Student: The target is a STAS/SEC14 domain-containing protein from Sphingomonadales: MFEITVDHERRLLRIVMHGFWDTEIMTAYSKAVREKLGELQRTVGCGYILINMVDYPIQSKEVAEGHAANLRIVKGRGEARVALVMQSALSKLQAARVAFDTGHSTFHSEAEALAWLFPEPRPPE

The starting nanobody, numbered sequentially along its chain, is: EVQLVESGGGLVQPGGSLRLSCVGSGRTSDVLLYGWYRQAPGQEPEFLARITSGGFTAYADSVKGRFTISRDLAKSTVYLQMDYLKPEDTAVYYCNAEMRWPPTFAWGQGTQVTVSS

A model of the two together, with the target as the first chain:
Amino acid sequence: MFEITVDHERRLLRIVMHGFWDTEIMTAYSKAVREKLGELQRTVGCGYILINMVDYPIQSKEVAEGHAANLRIVKGRGEARVALVMQSALSKLQAARVAFDTGHSTFHSEAEALAWLFPEPRPPE
Amino acid sequence: EVQLVESGGGLVQPGGSLRLSCVGSGRTSDVLLYGWYRQAPGQEPEFLARITSGGFTAYADSVKGRFTISRDLAKSTVYLQMDYLKPEDTAVYYCNAEMRWPPTFAWGQGTQVTVSS
């Protein structure tokens, strides 16, 4: 199961994933995320992606490879910063497998992830 | 790392125009977006405009319709065209670059804009 939210003002794509996925759910997710990312890209551009995996256990190899493919598309465009939210060591291992070449950071809460995604600009003294 | 150098500031009369330039060097491929900010003495910095690597722009309401951000990819340069300038626009103007990773900013030195009759 997944939820995808677009925040046009912040140029943010927020994704919540939970439960065990089969390939049918992975296919639906890949379609939905590409549609939402495309909408954001055509309007204001997507600069930031938050993926909440707190309730998302270790997935099959096929599902993990699907996530890696999606993230490589984002990294290949060079336009978005990605933050992952997770709390278990097993979920961290899963994220490392999918994100090894994608350039992301991991956090224990959405609040920490949002603070990292949206740093405050401070001009020099 | 990215280094930024602003130019084009100066004294201008109300209703006049200026174009600020921001020349980038170094690892400019690591830049997520460029922005313009200003700061008057004793005030917090004010966001003015930003442009993404894909060319999407956004403006603060206070300058929308008067200021235009643009870029020249061949020159690694970002511009701020400022039209219909008012005394309230008097400030030090900074360009910055938001780095994709880690999430930090590179800043120029600032250029003074003074709007006075």

Tutor: All structures and binding effects here are model predictions, so none should be taken as an experimental result.

Student: What does L33D/F56R do to the nanobody?

Tutor: It is predicted to destabilize the complex greatly, leaving no reliable binding pose. In the starting design, our baseline, L33 in CDR1 only grazes target R11 and Y48, while F56 in CDR2 rests against target T43, V44 and G45. Replacing both hydrophobic side chains with charges may cost packing, but their effects cannot be separated.

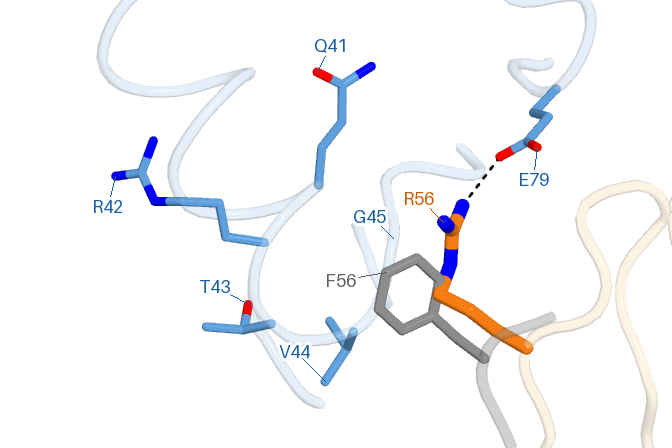
F56R near target T43, V44 and G45, with the old side chain gray, the new one orange and target residues blue. Each close-up shows one of several predicted models, with close polar atoms joined by dashes; only those that persist from model to model count as bonds in the text.

Student: How about L33P/E98Y?

Tutor: The model predicts strong destabilization and cannot place the nanobody with confidence. Baseline E98, in CDR3, hydrogen-bonds to target Y48 and forms a salt bridge with target R81. Tyrosine lacks the charge for that bridge, and proline could also distort CDR1. The baseline stays.

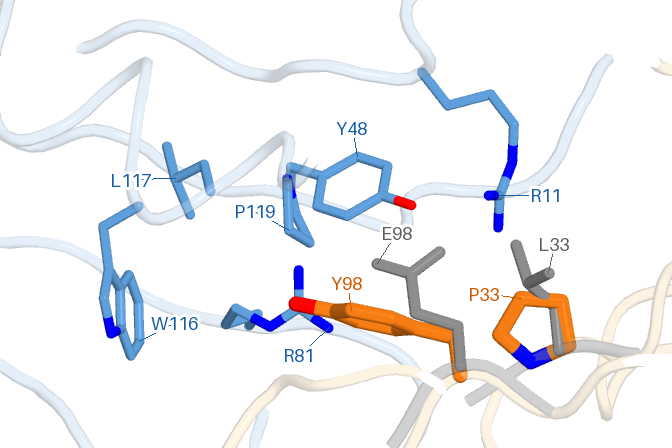
L33P/E98Y overlaid on the baseline pose, near target R11, Y48 and R81.

Student: What happens with L32E/T52V?

Tutor: This variant is predicted to destabilize the complex severely, with no dependable pose. The nanobody's L32 lies against target Y48 and E79, so a glutamate there might be repelled by E79. Its T52, in CDR2, touches target R11, and valine keeps the shape while removing the hydroxyl. Either change could matter.

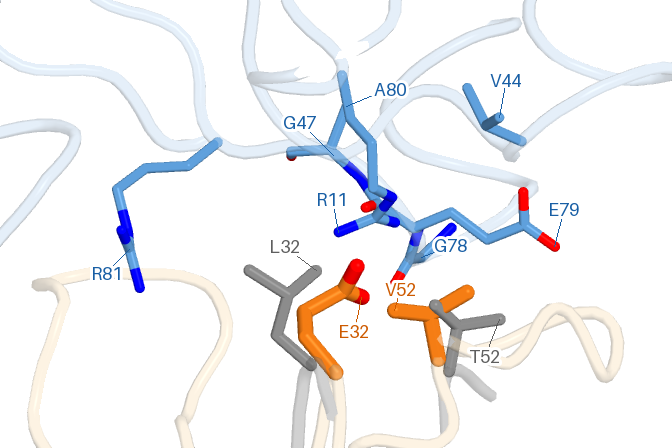
L32E/T52V overlaid on the baseline pose, near target R11, G47 and E79.

Student: And M99S/F105T, both in CDR3?

Tutor: A large loss of stability is predicted, and the pose becomes uncertain. Baseline M99 hydrogen-bonds to target R81 through the backbone, which serine could in principle do too. The nanobody's F105 sits against target P119 and P121. Aromatic rings pair well with prolines, and a small threonine would probably cover less of them.

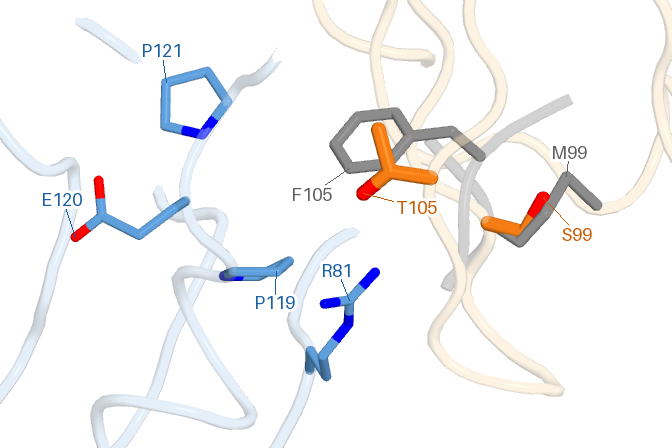
M99S/F105T with target R81, P119, E120 and P121.

Student: What does T52I/P103A give?

Tutor: It is predicted to destabilize the complex sharply, again without a trustworthy pose. Isoleucine puts a larger, nonpolar group beside target R11. In CDR3, P103 nestles against target R81, W116 and P119, and alanine may sacrifice both that fit and the loop's rigidity.

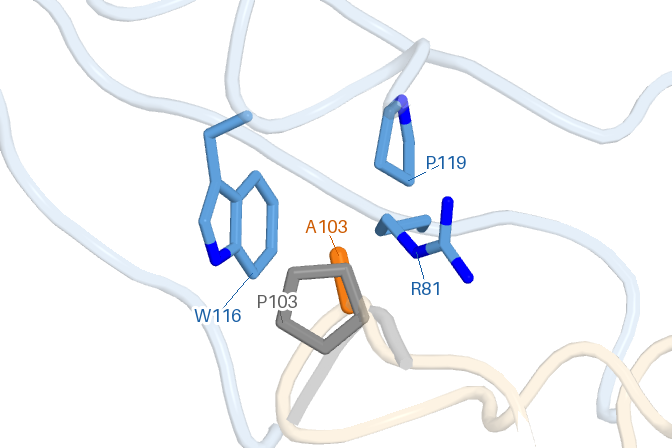
P103A beside target R81, W116 and P119.

Student: How does L32S/M99D fare?

Tutor: The complex is predicted to be far less stable, and no clear pose emerges. Serine offers little to replace the packing of L32 on target Y48 and E79. Aspartate might seem suited to target R81, but the M99 bond uses the backbone, so the side chain need not face that charge. The starting design remains the baseline.

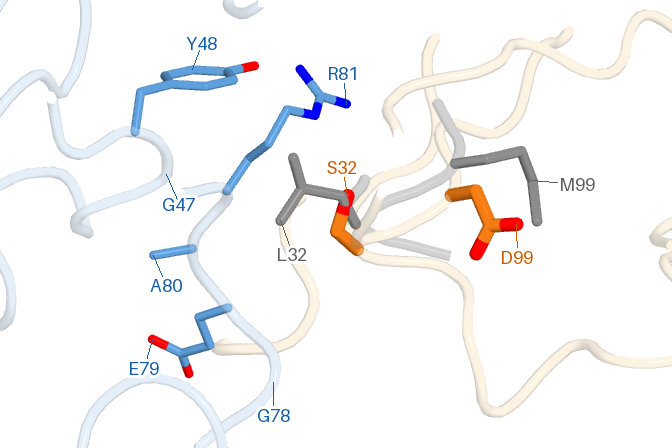
L32S/M99D overlaid on the baseline pose, near target Y48, E79 and R81.

Student: What about R50N/F56H/A58R in CDR2?

Tutor: Together they are predicted to stabilize the complex greatly, and this variant becomes the baseline. The nanobody's R50 holds a positive charge close to target R11, whereas neutral N50 hydrogen-bonds to it. H56 gives up the phenylalanine's contact with target T43, keeps V44 and G45, and adds a hydrogen bond to the backbone of target Q41. A58 has no lasting contact, but R58 reaches the backbone of target H8 and E9 with hydrogen bonds and lies along R11. The nanobody's L32 also gains contact with target G47.

Student: Doesn't R58 bring back the charge repulsion?

Tutor: It does sit near target R11, but its hydrogen bonds and packing may compensate. No one mutation of the three can take the credit.

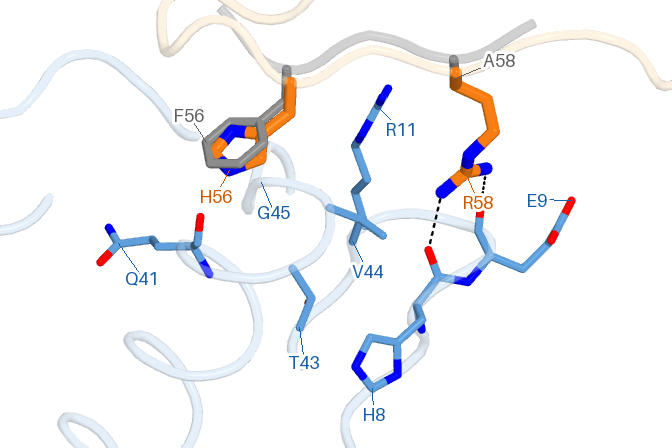
F56H and A58R with target H8, E9, R11, Q41, V44 and G45.

Student: What comes of L33N/R100I?

Tutor: This pair is predicted to stabilize the complex, so both mutations carry forward. N33 only brushes target Y48, losing the leucine's faint contact with R11. In CDR3, I100 retains the backbone bond to target R81 and the packing on G78, though not on A80. The contacts don't explain the gain, although removing a positive charge near target R81 might help.

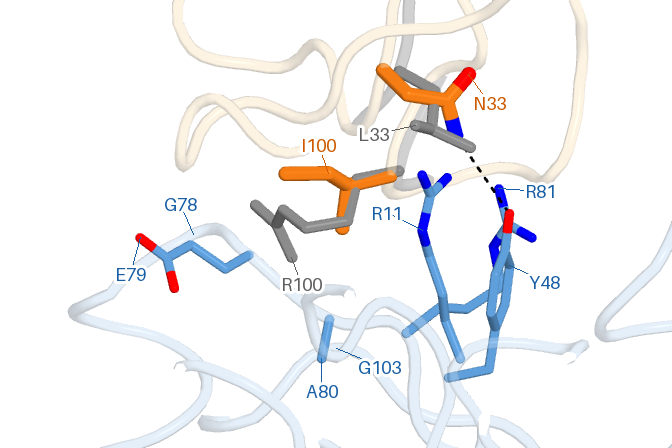
L33N/R100I with target R11, Y48, G78, A80 and R81.

Student: And S53F/W101F/F105L?

Tutor: Marked destabilization is predicted, with no pose to rely on. Baseline S53 scarcely reaches target E79, and phenylalanine adds considerable bulk there. The other mutations shrink CDR3 side chains: W101 lies against target G103, H104, S105 and W116, and F105 against target P119, E120 and P121. Lost aromatic surface is one plausible cause.

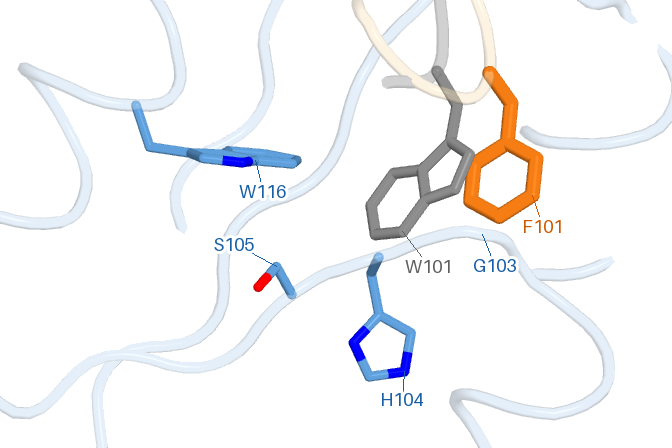
W101F overlaid on the baseline pose, near target G103, H104, S105 and W116.

Student: What is the result for T52I/S53N/E98A?

Tutor: It is predicted to destabilize the complex heavily, and the nanobody's placement is unresolved. Alanine cannot reproduce the E98 salt bridge to target R81 or its hydrogen bond to Y48. That is an obvious suspect, but the changes beside target R11 and E79 may contribute too. We keep the baseline.

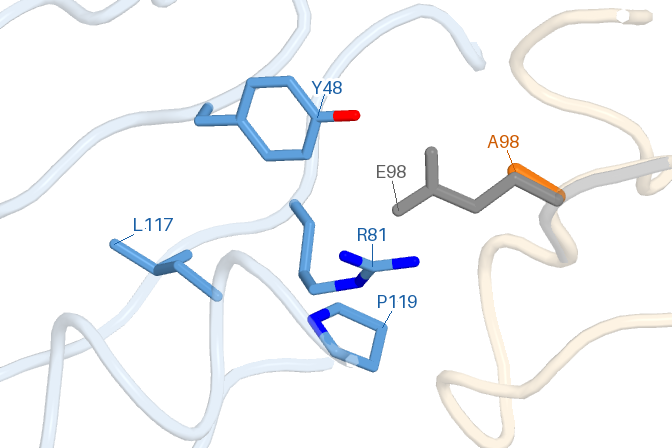
E98A overlaid on the baseline pose, near target Y48 and R81.

Student: How about G54R/P102T?

Tutor: The prediction is that it stabilizes the complex, making it the new baseline. Neither original residue has a persistent target contact. R54 now extends from CDR2 to lie against target Q41 and form a salt bridge with E79, which may outweigh the nearby positive charge of target R77. T102, in CDR3, just skims target R81.

The loop's other contacts shift as well: the nanobody's W101 leaves target W116 and gains K75 and G78, while its P103 loses target R81. The salt bridge is an appealing explanation, but it comes together with this rearrangement.

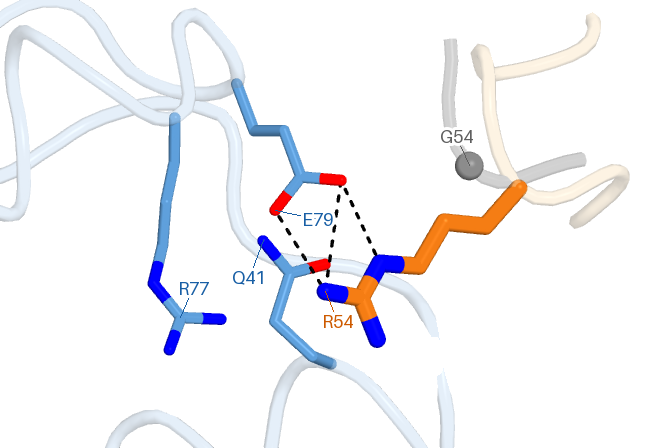
G54R with target Q41, R77 and E79.

Student: What does T52K/P103S do?

Tutor: It is predicted to destabilize the complex drastically, with no convincing pose. Lysine places a positive charge where T52 meets target R11, and serine removes the proline ring that rests on target W116 and P119. Repulsion and lost packing are both plausible.

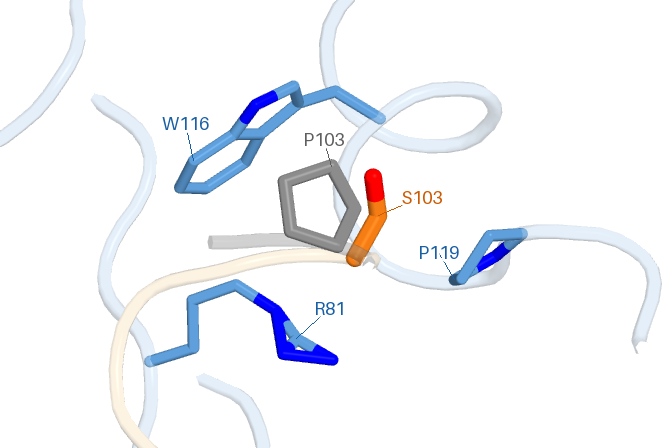
P103S overlaid on the baseline pose, near target R81, W116 and P119.

Student: And R58Y/I100T?

Tutor: This variant is predicted to destabilize the complex, so the baseline stands. Y58 loses the arginine's hydrogen bonds to the backbone of target H8 and E9 and hardly touches R11. T100 preserves the isoleucine's contacts with target G78 and R81. That points toward position 58, suggesting that arginine's bonds are worth the neighboring like charge.

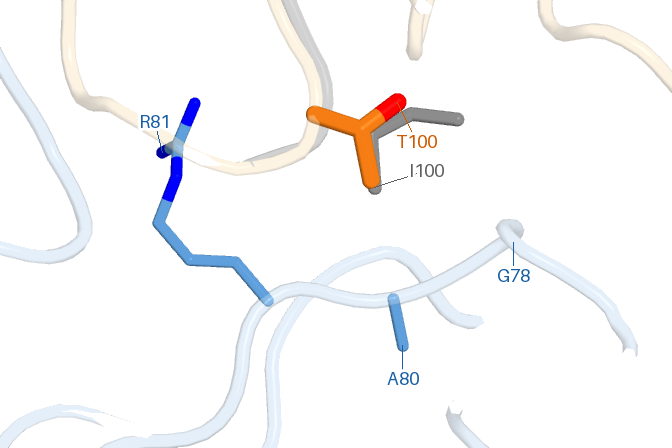
I100T with target G78, A80 and R81.

Student: What happens with L32I/P103N?

Tutor: A large destabilization is predicted, although the local contacts look much the same. I32 still meets target G47 and Y48 and adds A80, and N103 still meets target W116 and P119. Elsewhere, the nanobody's E98 and I100 gain packing on target R81 and A80, respectively, but its R54 loses the salt bridge to target E79 and its W101 leaves target G78. Altered branching or a looser loop may shift the fit, and extra contacts need not make up for that.

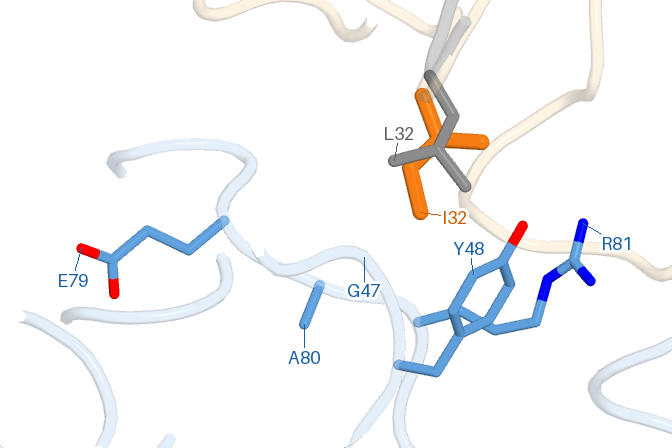
L32I with target G47, Y48, E79, A80 and R81.

Student: How does S53G/F105Y compare?

Tutor: It is predicted to leave stability essentially unchanged, and neither mutation is kept. G53 drops the serine's marginal contact with target E79. Y105 maintains the packing on target P119 and P121 and adds a hydrogen bond to the backbone of P119. That bond may merely replace one with water, or the glycine may offset its benefit.

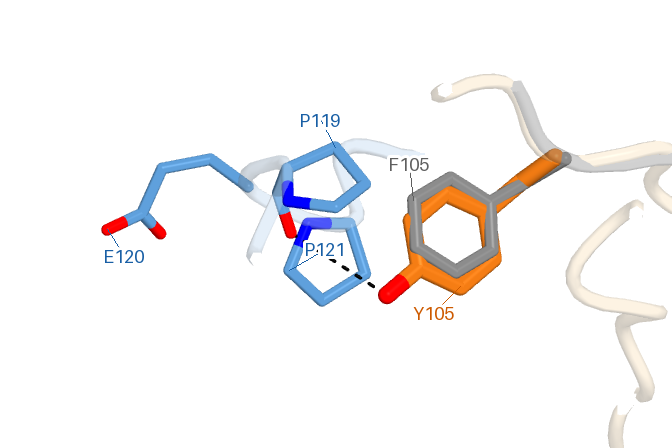
F105Y with target P119, E120 and P121.

Student: Which design is best overall?

Tutor: The one carrying L33N/R50N/G54R/F56H/A58R/R100I/P102T. It is predicted to form a far more stable complex than the starting design, with a confidently modelled interface: EVQLVESGGGLVQPGGSLRLSCVGSGRTSDVLNYGWYRQAPGQEPEFLANITSRGHTRYADSVKGRFTISRDLAKSTVYLQMDYLKPEDTAVYYCNAEMIWTPTFAWGQGTQVTVSS

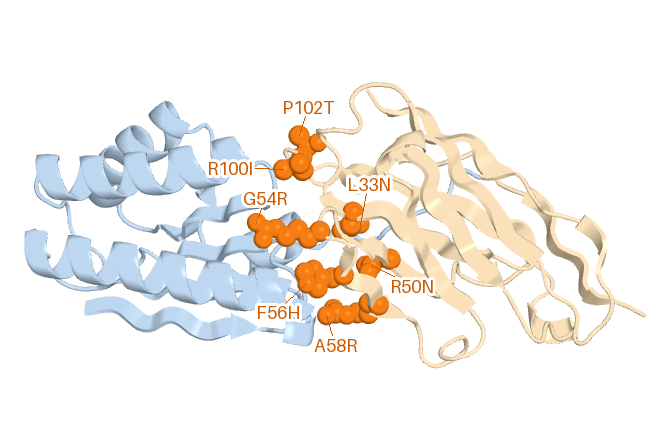
The final complex, with the target pale blue, the nanobody pale orange and side chains that differ from the start as orange spheres.

Student: So what does this target want from a binder?

Tutor: The predictions favor a CDR2 rich in polar partners: neutral N50 for target R11, R54 for target E79, and H56 and R58 for the target backbone at Q41, H8 and E9. They also favor keeping L32 against target G47 and Y48, an acidic E98 between target Y48 and R81, and backbone bonds from nanobody positions 99 and 100 to R81.

Rings suit the rest of the modelled interface. The nanobody's W101 covers target K75 and G78, its P103 meets target W116 and P119, and phenylalanine or tyrosine at 105 lies on target P119 and P121. Framework residues Y37, P45, Y94 and W107 hold the target's proline-rich tail, though no variant tests them.

The predictions argue against replacing the nanobody's L32, T52, E98 or P103, shrinking its aromatic side chains at 101 and 105, or placing a positive charge near target R11 without compensating hydrogen bonds. Since every variant combines mutations, these preferences are inferences about each position.